Client: The target is a cystatin-B-like protein from Galloanserae: MLCGGASATKPATSETQKIADEVKPQLEEKEGKTFDVFTAVEFKTQVVAGTNYFIKVHVGNDEFVHLRVFKSLPHENKPLSLHGYQSSKLKHDELTYF

The starting design is an 84-residue minibinder: QSRLARIFMDALRKFYYGKIEELKDEYSVEELKIMVDIVEALIKEHPDEEEVDVALDPNIPPRMSLRKLRDRLKEAVRKLEARQ

A model of the two together, with the target as the first chain:
């Protein structure tokens, strides 16, 4: 598939940052710490019964986290939910569907 | 799992397997119109993508055209309205 040869990963947008910021408190609770740097840099998505956002976030000191954020179907209007994450990632670690 | 989520997943599955016409026998015109609205919103979220990655069950390919899905759902709505 021609599209399959191109990366589905896209540069983060202001909307990506908003999504990351909305789930930041959930991540901080799970990690037991706060993040002073929390800059979304890349993302990709997959459609389920809603949309999973996989977001690479720079958290300073050449350290990154990958988030899996679930956004419910538009008509459900539910809060974003952090469904998974991978900490201690490096700049060039690729986003995966985890 | 909400009813809308179940209908949406069924629509995705039926679209992939070429069975989209079965939706007009299983769901109301109002429900299918809501599915069209949901797909329109998803298209807006993915404006530059011809196909999106889809996490259906393991037997379904990961990519699907939301615009083709919308068009097929609209066609099903029109056919169902013509029956009424």
């Amino acid at each position: 598939m021609l599209c399959g040869g191109a990366s589905a990963t896209k540069p983060a947008t202001s909307e990506t940052q908003k999504i990351a910021d909305e789930v930041k408190p959930q991540l901080e609770e799970k990690e037991g710490k706060t993040f002073d740097v929390f800059t979304a840099v890349e993302f990709k998505t997959q459609v389920v019964a809603g949309t999973n956002y996989f977001i690479k976030v720079h958290v300073g000191n050449d350290e990154f986290v990958h988030l899996r954020v679930f956004k419910s179907l538009p008509h459900e209007n539910k809060p974003l939910s952090l469904h998974g994450y991978q900490s201690s990632k490096l700049k060039h670690d690729e986003l995966t569907y985890f | 799992q909400s009813r809308l989520a179940r209908i949406f997943m069924d629509a995705l599955r039926k679209f992939y397997y070429g069975k989209i016409e079965e939706l007009k026998d299983e769901y109301s015109v109002e429900e299918l119109k809501i599915m069209v609205d949901i797909v329109e919103a998803l298209i807006k979220e993915h404006p530059d993508e011809e196909e999106v990655d889809v996490a259906l069950d393991p037997n379904i390919p990961p990519r699907m055209s939301l615009r083709k899905l919308r068009d097929r759902l609209k066609e099903a709505v029109r056919k169902l309205e013509a029956r009424q």

Where do they meet?

Consultant: The site includes the target's strand residues Thr45, Gln46 and Val47, loop residues Val48, Ala49 and Leu73, and helical Pro74, His75 and Glu76. Lys10, Tyr53, Lys71 and Tyr97 offer polar partners. The binder approaches with its first and third helices and its loops. All structures and outcomes here are computed predictions, untested by experiment.

Client: Each mutant makes swaps in the baseline, the best binder so far, and the contacts I name are target residues. In the first helix, Phe8 packs against Val47, Ala49 and Leu73. Does F8Y improve predicted binding?

Consultant: Yes, and it becomes the baseline. Tyr8 keeps Ala49 and Leu73 and hydrogen-bonds to the target's Val48 backbone. In this setting the hydroxyl may add an anchor while the ring still covers hydrophobic surface.

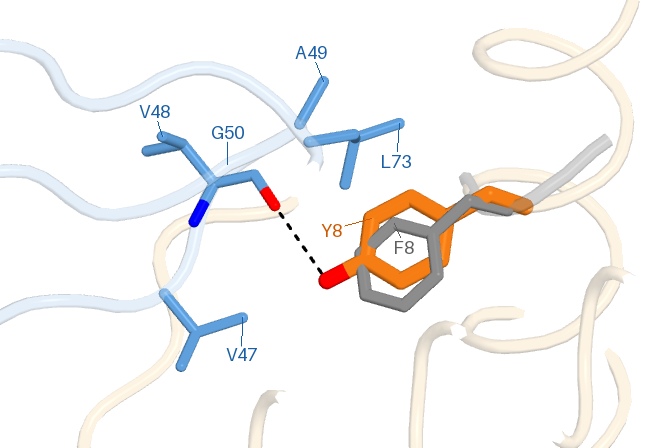
F8Y beside target Val47, Val48, Ala49 and Leu73, with the old side chain gray, the new one orange and the target blue. The close-ups each come from a single predicted structure, whose polar contacts are dashed; the text counts only contacts that most of the models share.

Client: Ala5, in the same helix, grazes Leu73 and Glu76, and loop residue His46 packs and hydrogen-bonds with Thr45. With A5H and H46L, is predicted binding stronger or weaker?

Consultant: Weaker. His5 reaches the target's Ala49, while Leu46 still meets Thr45 but cannot hydrogen-bond. Either the lost bond or the bulk at position 5 could be responsible.

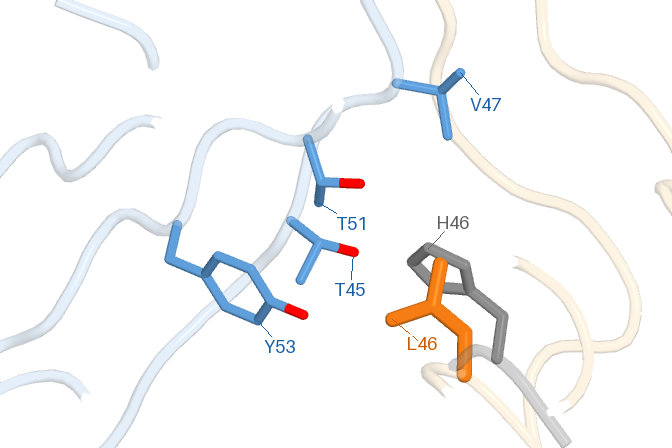
H46L near target Thr45, Val47 and Tyr53.

Client: Glu45, in the third helix, forms a salt bridge with Lys71 and hydrogen bonds with Thr51 and Tyr53. In the loop, Val54 touches Val47, and Ala55 touches Gln46 and pairs backbones with Val47. Does E45I, V54A and A55L make a stronger modelled binder?

Consultant: No, a far weaker one, with no reliable placement on the target. Isoleucine cannot replace the carboxylate's polar bonds, though the loop swaps may also contribute.

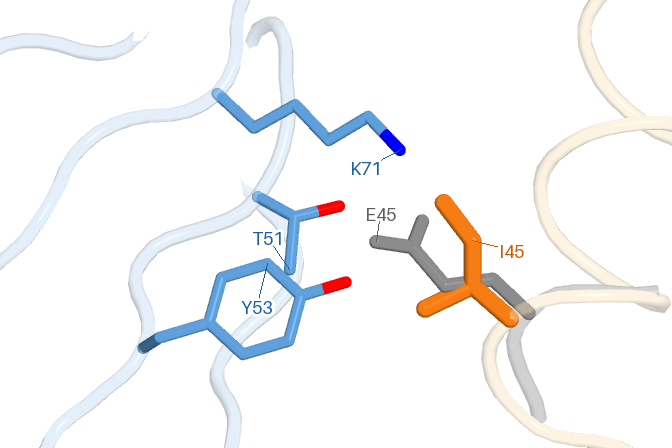
E45I near target Thr51, Tyr53 and Lys71.

Client: Loop residue Asp53 pairs backbones with Val47, and packs and hydrogen-bonds with Tyr97. Is D53W worth keeping?

Consultant: No, predicted binding declines, and the model cannot settle on a bound arrangement. A large indole probably fits poorly where a short carboxylate meets the target's Tyr97.

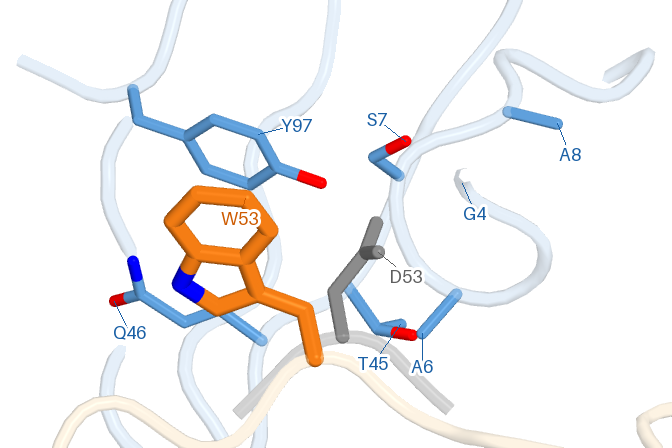
D53W near target Ala8, Thr45, Gln46 and Tyr97.

Client: Ile38, in the third helix, rests on Leu73 and His75, and loop residue Glu49 forms a salt bridge with Lys10. Do I38M, E49R and D53N, the last again at Tyr97, weaken or strengthen the predicted grip?

Consultant: They weaken it greatly, leaving no trustworthy pose. Arg49 would put a positive charge by the target's lysine, and Asn53 removes another negative charge, but no single swap can be blamed.

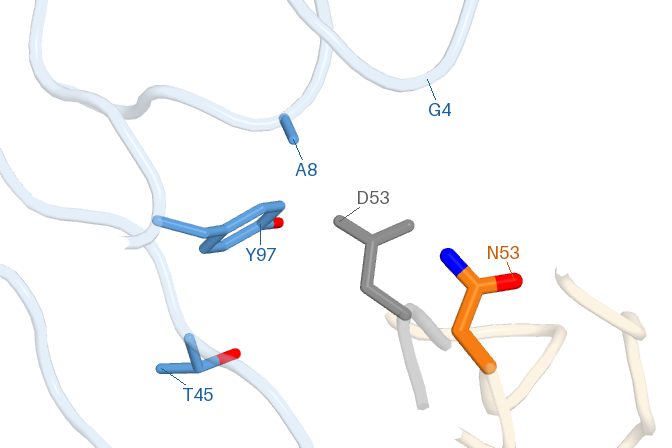
D53N, laid onto the earlier design's pose, near target Ala8, Thr45 and Tyr97.

Client: Met9, in the first helix, lies against Ala49. Take M9V with D53Y and V54I, in the loop along Val47 and Tyr97. What is the predicted consequence?

Consultant: Decline, and a steep one, again without a dependable pose. Another aromatic at binder position 53 is suspect, although shortening Met9 or enlarging Val54 could also matter.

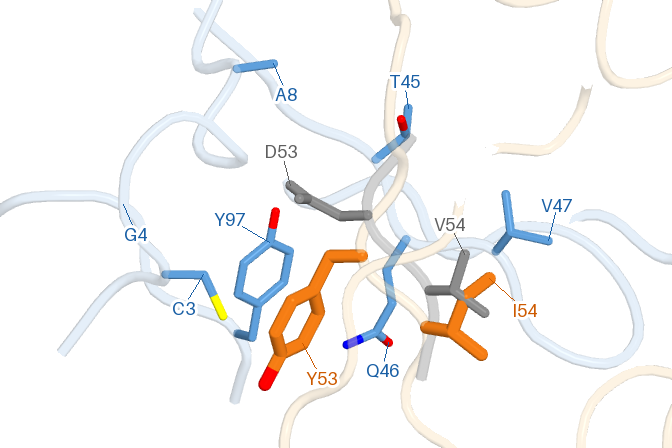
D53Y and V54I near target Gln46, Val47 and Tyr97.

Client: Neither Asp37 in the third helix nor Pro61 in a loop touches the target steadily. Do D37E and P61R improve computed binding?

Consultant: Yes, by a large margin, and this is the new baseline. Glu37 hydrogen-bonds to the target's His75, plausibly because its extra methylene supplies the reach. Arg61 only brushes Gln46 and Tyr97, but the pair shares the credit.

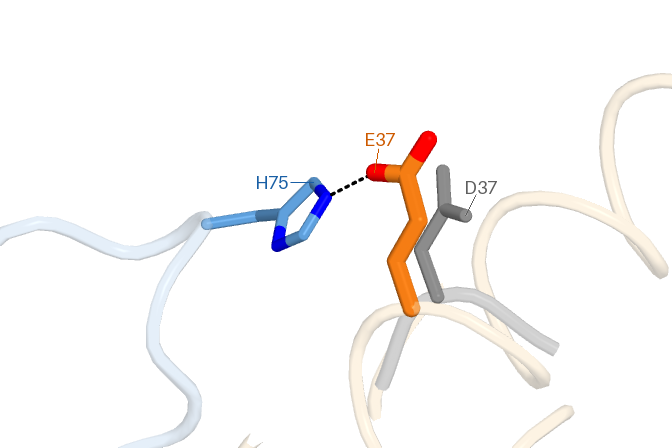
D37E beside target His75.

Client: Ala5 now lightly touches Ala49, Leu73 and Glu76. Is A5G predicted to bind more strongly or more weakly?

Consultant: Neither; about equally, so the baseline stays. Gly5 makes the same faint contacts, suggesting the methyl group adds little.

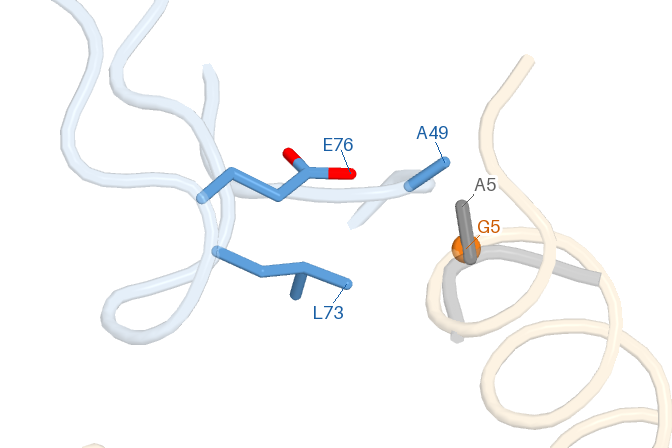
A5G near target Ala49, Leu73 and Glu76.

Client: Tyr8 currently packs against Val47, Ala49 and Leu73, while loop residue Asn59 has no lasting contact. Does Y8F with N59Y give a stronger predicted binder?

Consultant: No, an equivalent one, so neither is kept. Phe8 covers the same residues and Tyr59 finds no steady partner. The hydroxyl at position 8 lacks a regular bond in this baseline, so the ring probably does the work.

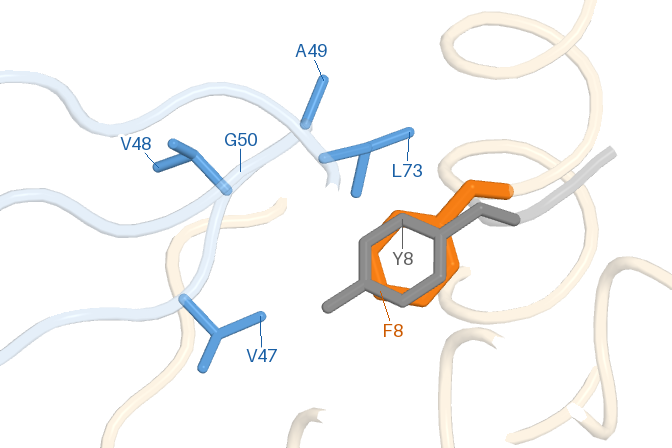
Y8F beside target Val47, Val48, Ala49 and Leu73.

Client: Loop residue Pro47 makes no steady contact. Would P47E be worth adopting together with A5G, at the edge of Ala49, Leu73 and Glu76?

Consultant: No, predicted binding falls sharply. Glu47 finds no partner, Gly5 leaves Ala49, and the binder shifts, its Ile34 losing His75 and its Ile38 losing Leu73. Since A5G alone is neutral, I suspect the loss of proline's loop rigidity, or the combination.

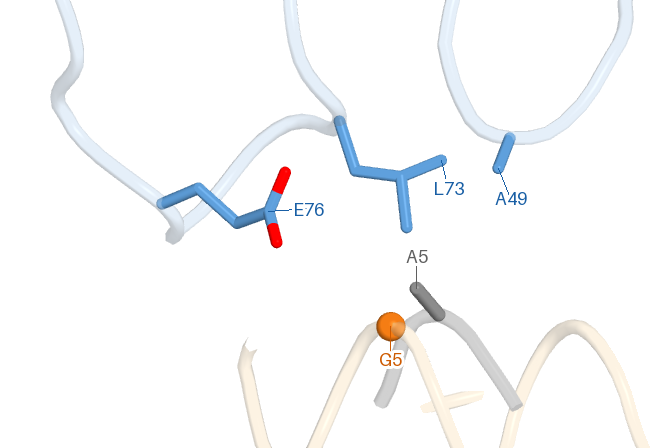
A5G near target Ala49, Leu73 and Glu76.

Client: Leu4, in the first helix, packs against His75; Ala41, in the third, skims Pro74; and Val54 rests on Val47. What do L4V, A41G and V54P do to the modelled grip?

Consultant: They weaken it severely, and no convincing complex emerges. Valine shortens a contact, glycine can loosen a helix, and proline may distort the loop that pairs with the target. These effects cannot be separated.

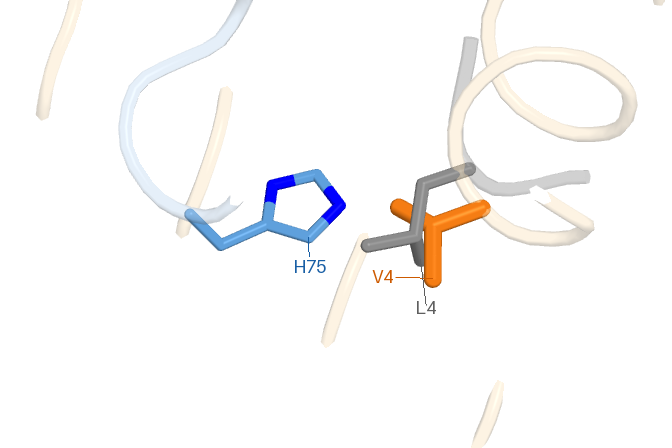
L4V near target His75.

Client: Leu12, in the first helix, only just reaches Val47 and Val48. What is your prediction for L12V?

Consultant: Decline, a large one. Val12 loses touch with the target, and the binder's Tyr8 comes off Val47. Such light contacts hardly explain the size; leucine may support the binder's own packing, and valine is less suited to helices.

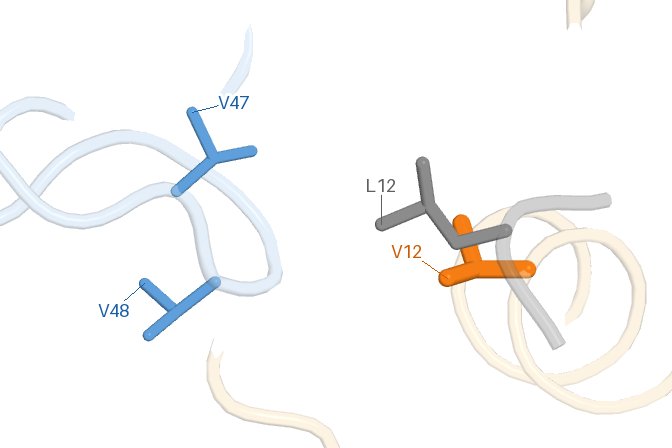
L12V near target Val47 and Val48.

Client: Ala41 is just within reach of Pro74. Does A41E improve predicted binding?

Consultant: No, it is on a par, and the baseline stands. Glu41 packs against Pro74 and the binder's Ile38 gains His75, but its Tyr8 loses Val47 and its Glu45 loses the bond to Tyr53. Gains and losses may cancel.

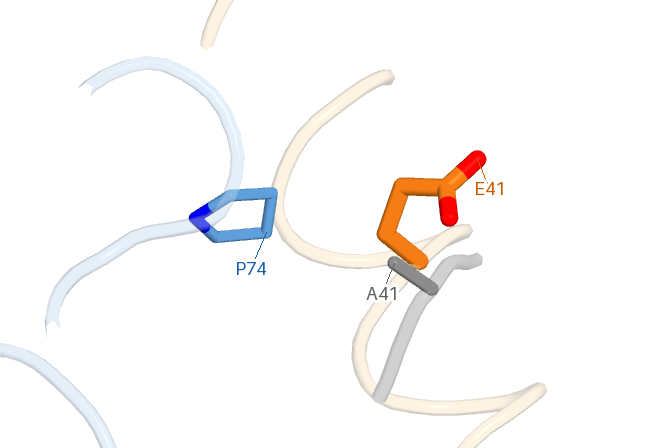
A41E beside target Pro74.

Client: Glu45 bonds with Lys71 and Tyr53, Asp53 with Tyr97, and Ala55 touches Gln46; the last two binder residues also pair backbones with Val47. Is E45G, D53V and A55Q stronger or weaker in the model?

Consultant: Much weaker. The backbone pairing survives, and Gln55 adds a hydrogen bond to Gln46 and packing on Val48. But Gly45 makes no steady contact, and Val53 touches Tyr97 without bonding to it. Losing the carboxylates probably outweighs the additions.

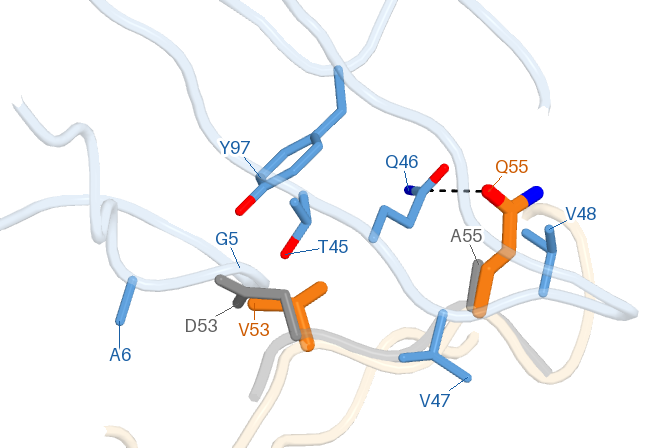
D53V and A55Q near target Gln46, Val47, Val48 and Tyr97.

Client: Val54 and Ala55 lie against Val47 and Gln46, respectively. Is the V54I and A55Y mutant expected to be a stronger binder?

Consultant: No, weaker. Ile54 keeps Val47, and Tyr55 retains its contacts and adds Val48. Elsewhere the changes are mixed, with the binder's Tyr8 leaving Val47 and its Ile38 leaving Pro74. The added bulk may disturb how the helices sit.

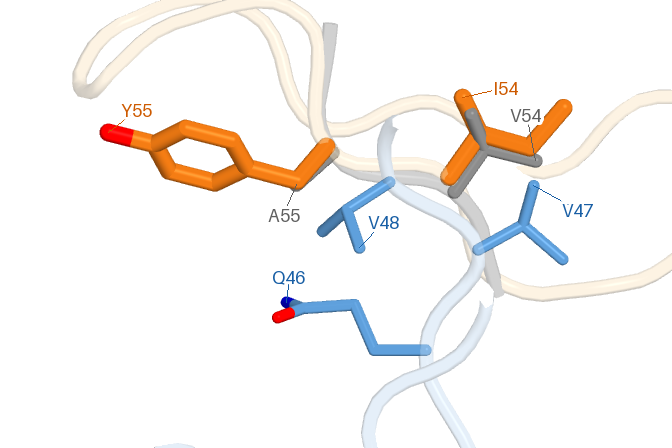
A55Y and V54I beside target Gln46, Val47 and Val48.

Client: Tyr8 spans Val47, Ala49 and Leu73. Is Y8L worth keeping?

Consultant: No, computed binding drops steeply. Leu8 reaches only Leu73, and the binder's Ile38 slips from Leu73 and Pro74 toward His75. Hydrophobicity alone seems insufficient; bridging these target residues appears to take an aromatic ring.

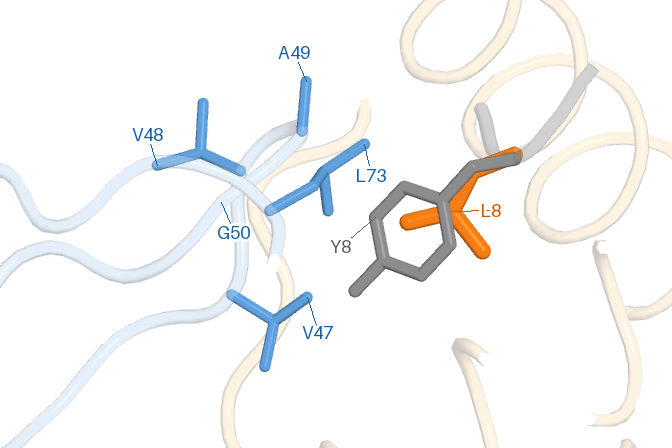
Y8L near target Val47, Ala49 and Leu73.

Client: Combine A5G, Y8F and A41E, where Ala5 grazes Ala49, Leu73 and Glu76, Tyr8 covers Val47, Ala49 and Leu73, and Ala41 skims Pro74. Does the predicted grip weaken or strengthen?

Consultant: It strengthens, and all three enter the baseline. Gly5 stays in light contact, Phe8 packs on Val47, Val48 and Leu73, and Glu41 on Pro74. The binder's Ile38 gains His75, though its Leu4 loses that residue and its Glu45 loses Tyr53. Each swap has appeared in a neutral mutant, so together they may allow a better fit, with none clearly responsible.

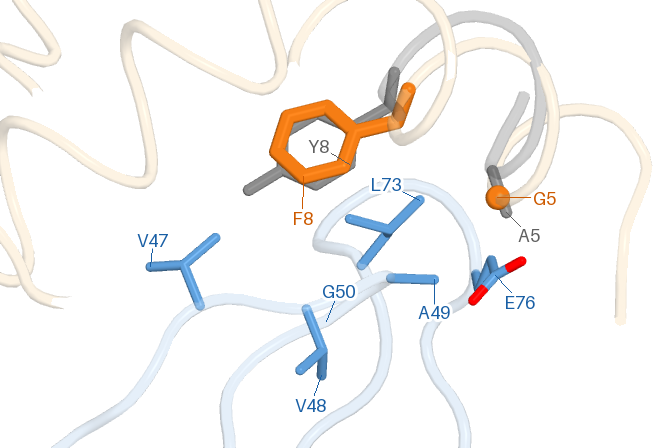
Y8F and A5G near target Val47, Val48, Leu73 and Glu76.

Client: Pro47 still has no steady target contact. What is predicted for P47E on this baseline?

Consultant: Decline. Glu47 has no partner either, but the binder's nearby Glu45 trades its Lys71 salt bridge for contacts with Thr51 and Tyr53. The proline may hold the loop in a shape that positions that glutamate.

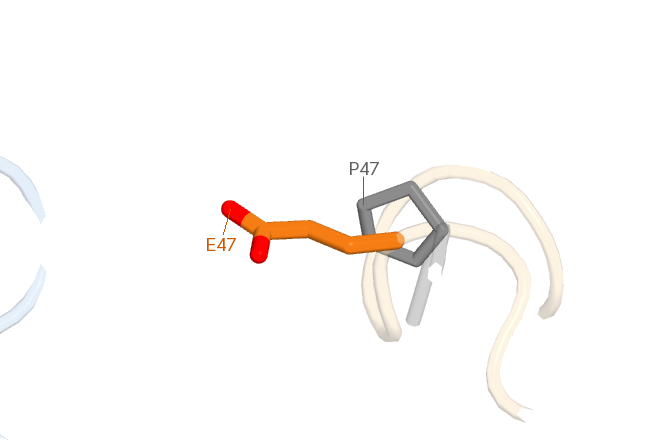
P47E, with no target residue close enough to draw.

Client: Asp10 and Ala11, in the first helix, have no regular contact with the target. Do D10N and A11V improve modelled binding?

Consultant: No, it is about level, and the baseline stays. Neither new residue engages the target, which probably explains the indifference.

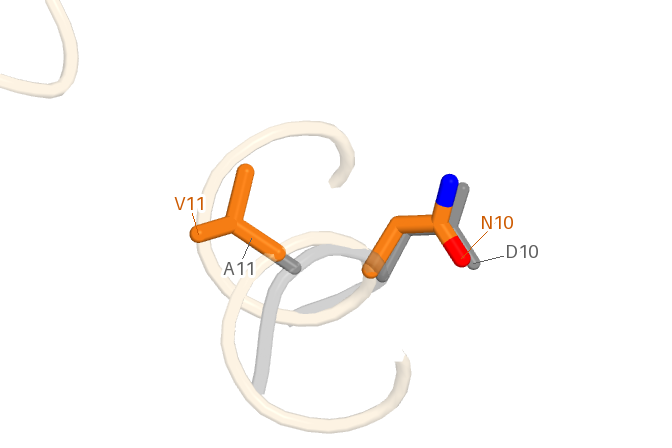
D10N and A11V, with no target residue near enough to show.

Client: Which design is best overall?

Consultant: The one carrying A5G, D37E, A41E and P61R, with position 8 back at phenylalanine. It is predicted to bind far better than the start, with a confidently modelled interface.

Its sequence is: QSRLGRIFMDALRKFYYGKIEELKDEYSVEELKIMVEIVEELIKEHPDEEEVDVALDPNIRPRMSLRKLRDRLKEAVRKLEARQ

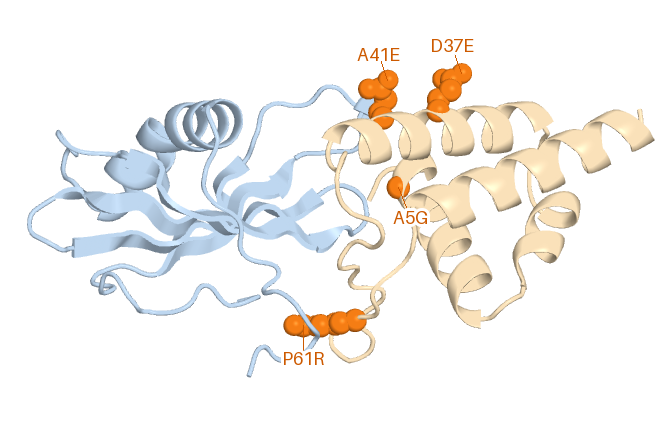
The final complex, with the target pale blue, the binder pale orange and side chains that differ from the start as orange spheres.

Client: What does this target want from a binder?

Consultant: The predictions favor an aromatic ring at binder position 8 over the target's Val47, Val48 and Leu73, with Met9 alongside and Leu12 retained. The binder's third helix covers the target's Leu73 to His75 with hydrophobic Ile34 and Ile38, while its Glu37 bonds to His75 and its Glu41 lies on Pro74. Glu37 is favored together with Arg61, and Glu41 together with Gly5 and Phe8.

They also favor acidic side chains at binder positions 45, 49 and 53, facing the target's Lys71, Lys10 and Tyr97, though the evidence for 45 and 49 comes from combined swaps. Binder residues 53 and 55 pair backbones with the target's Val47, and that loop fares best with its compact Asp53, Val54 and Ala55.

Avoid bulky swaps there, stripping those carboxylates, leucine at position 8 and valine at 12. Keep the binder's Pro47 too: a residue with no steady target contact can still matter to predicted binding.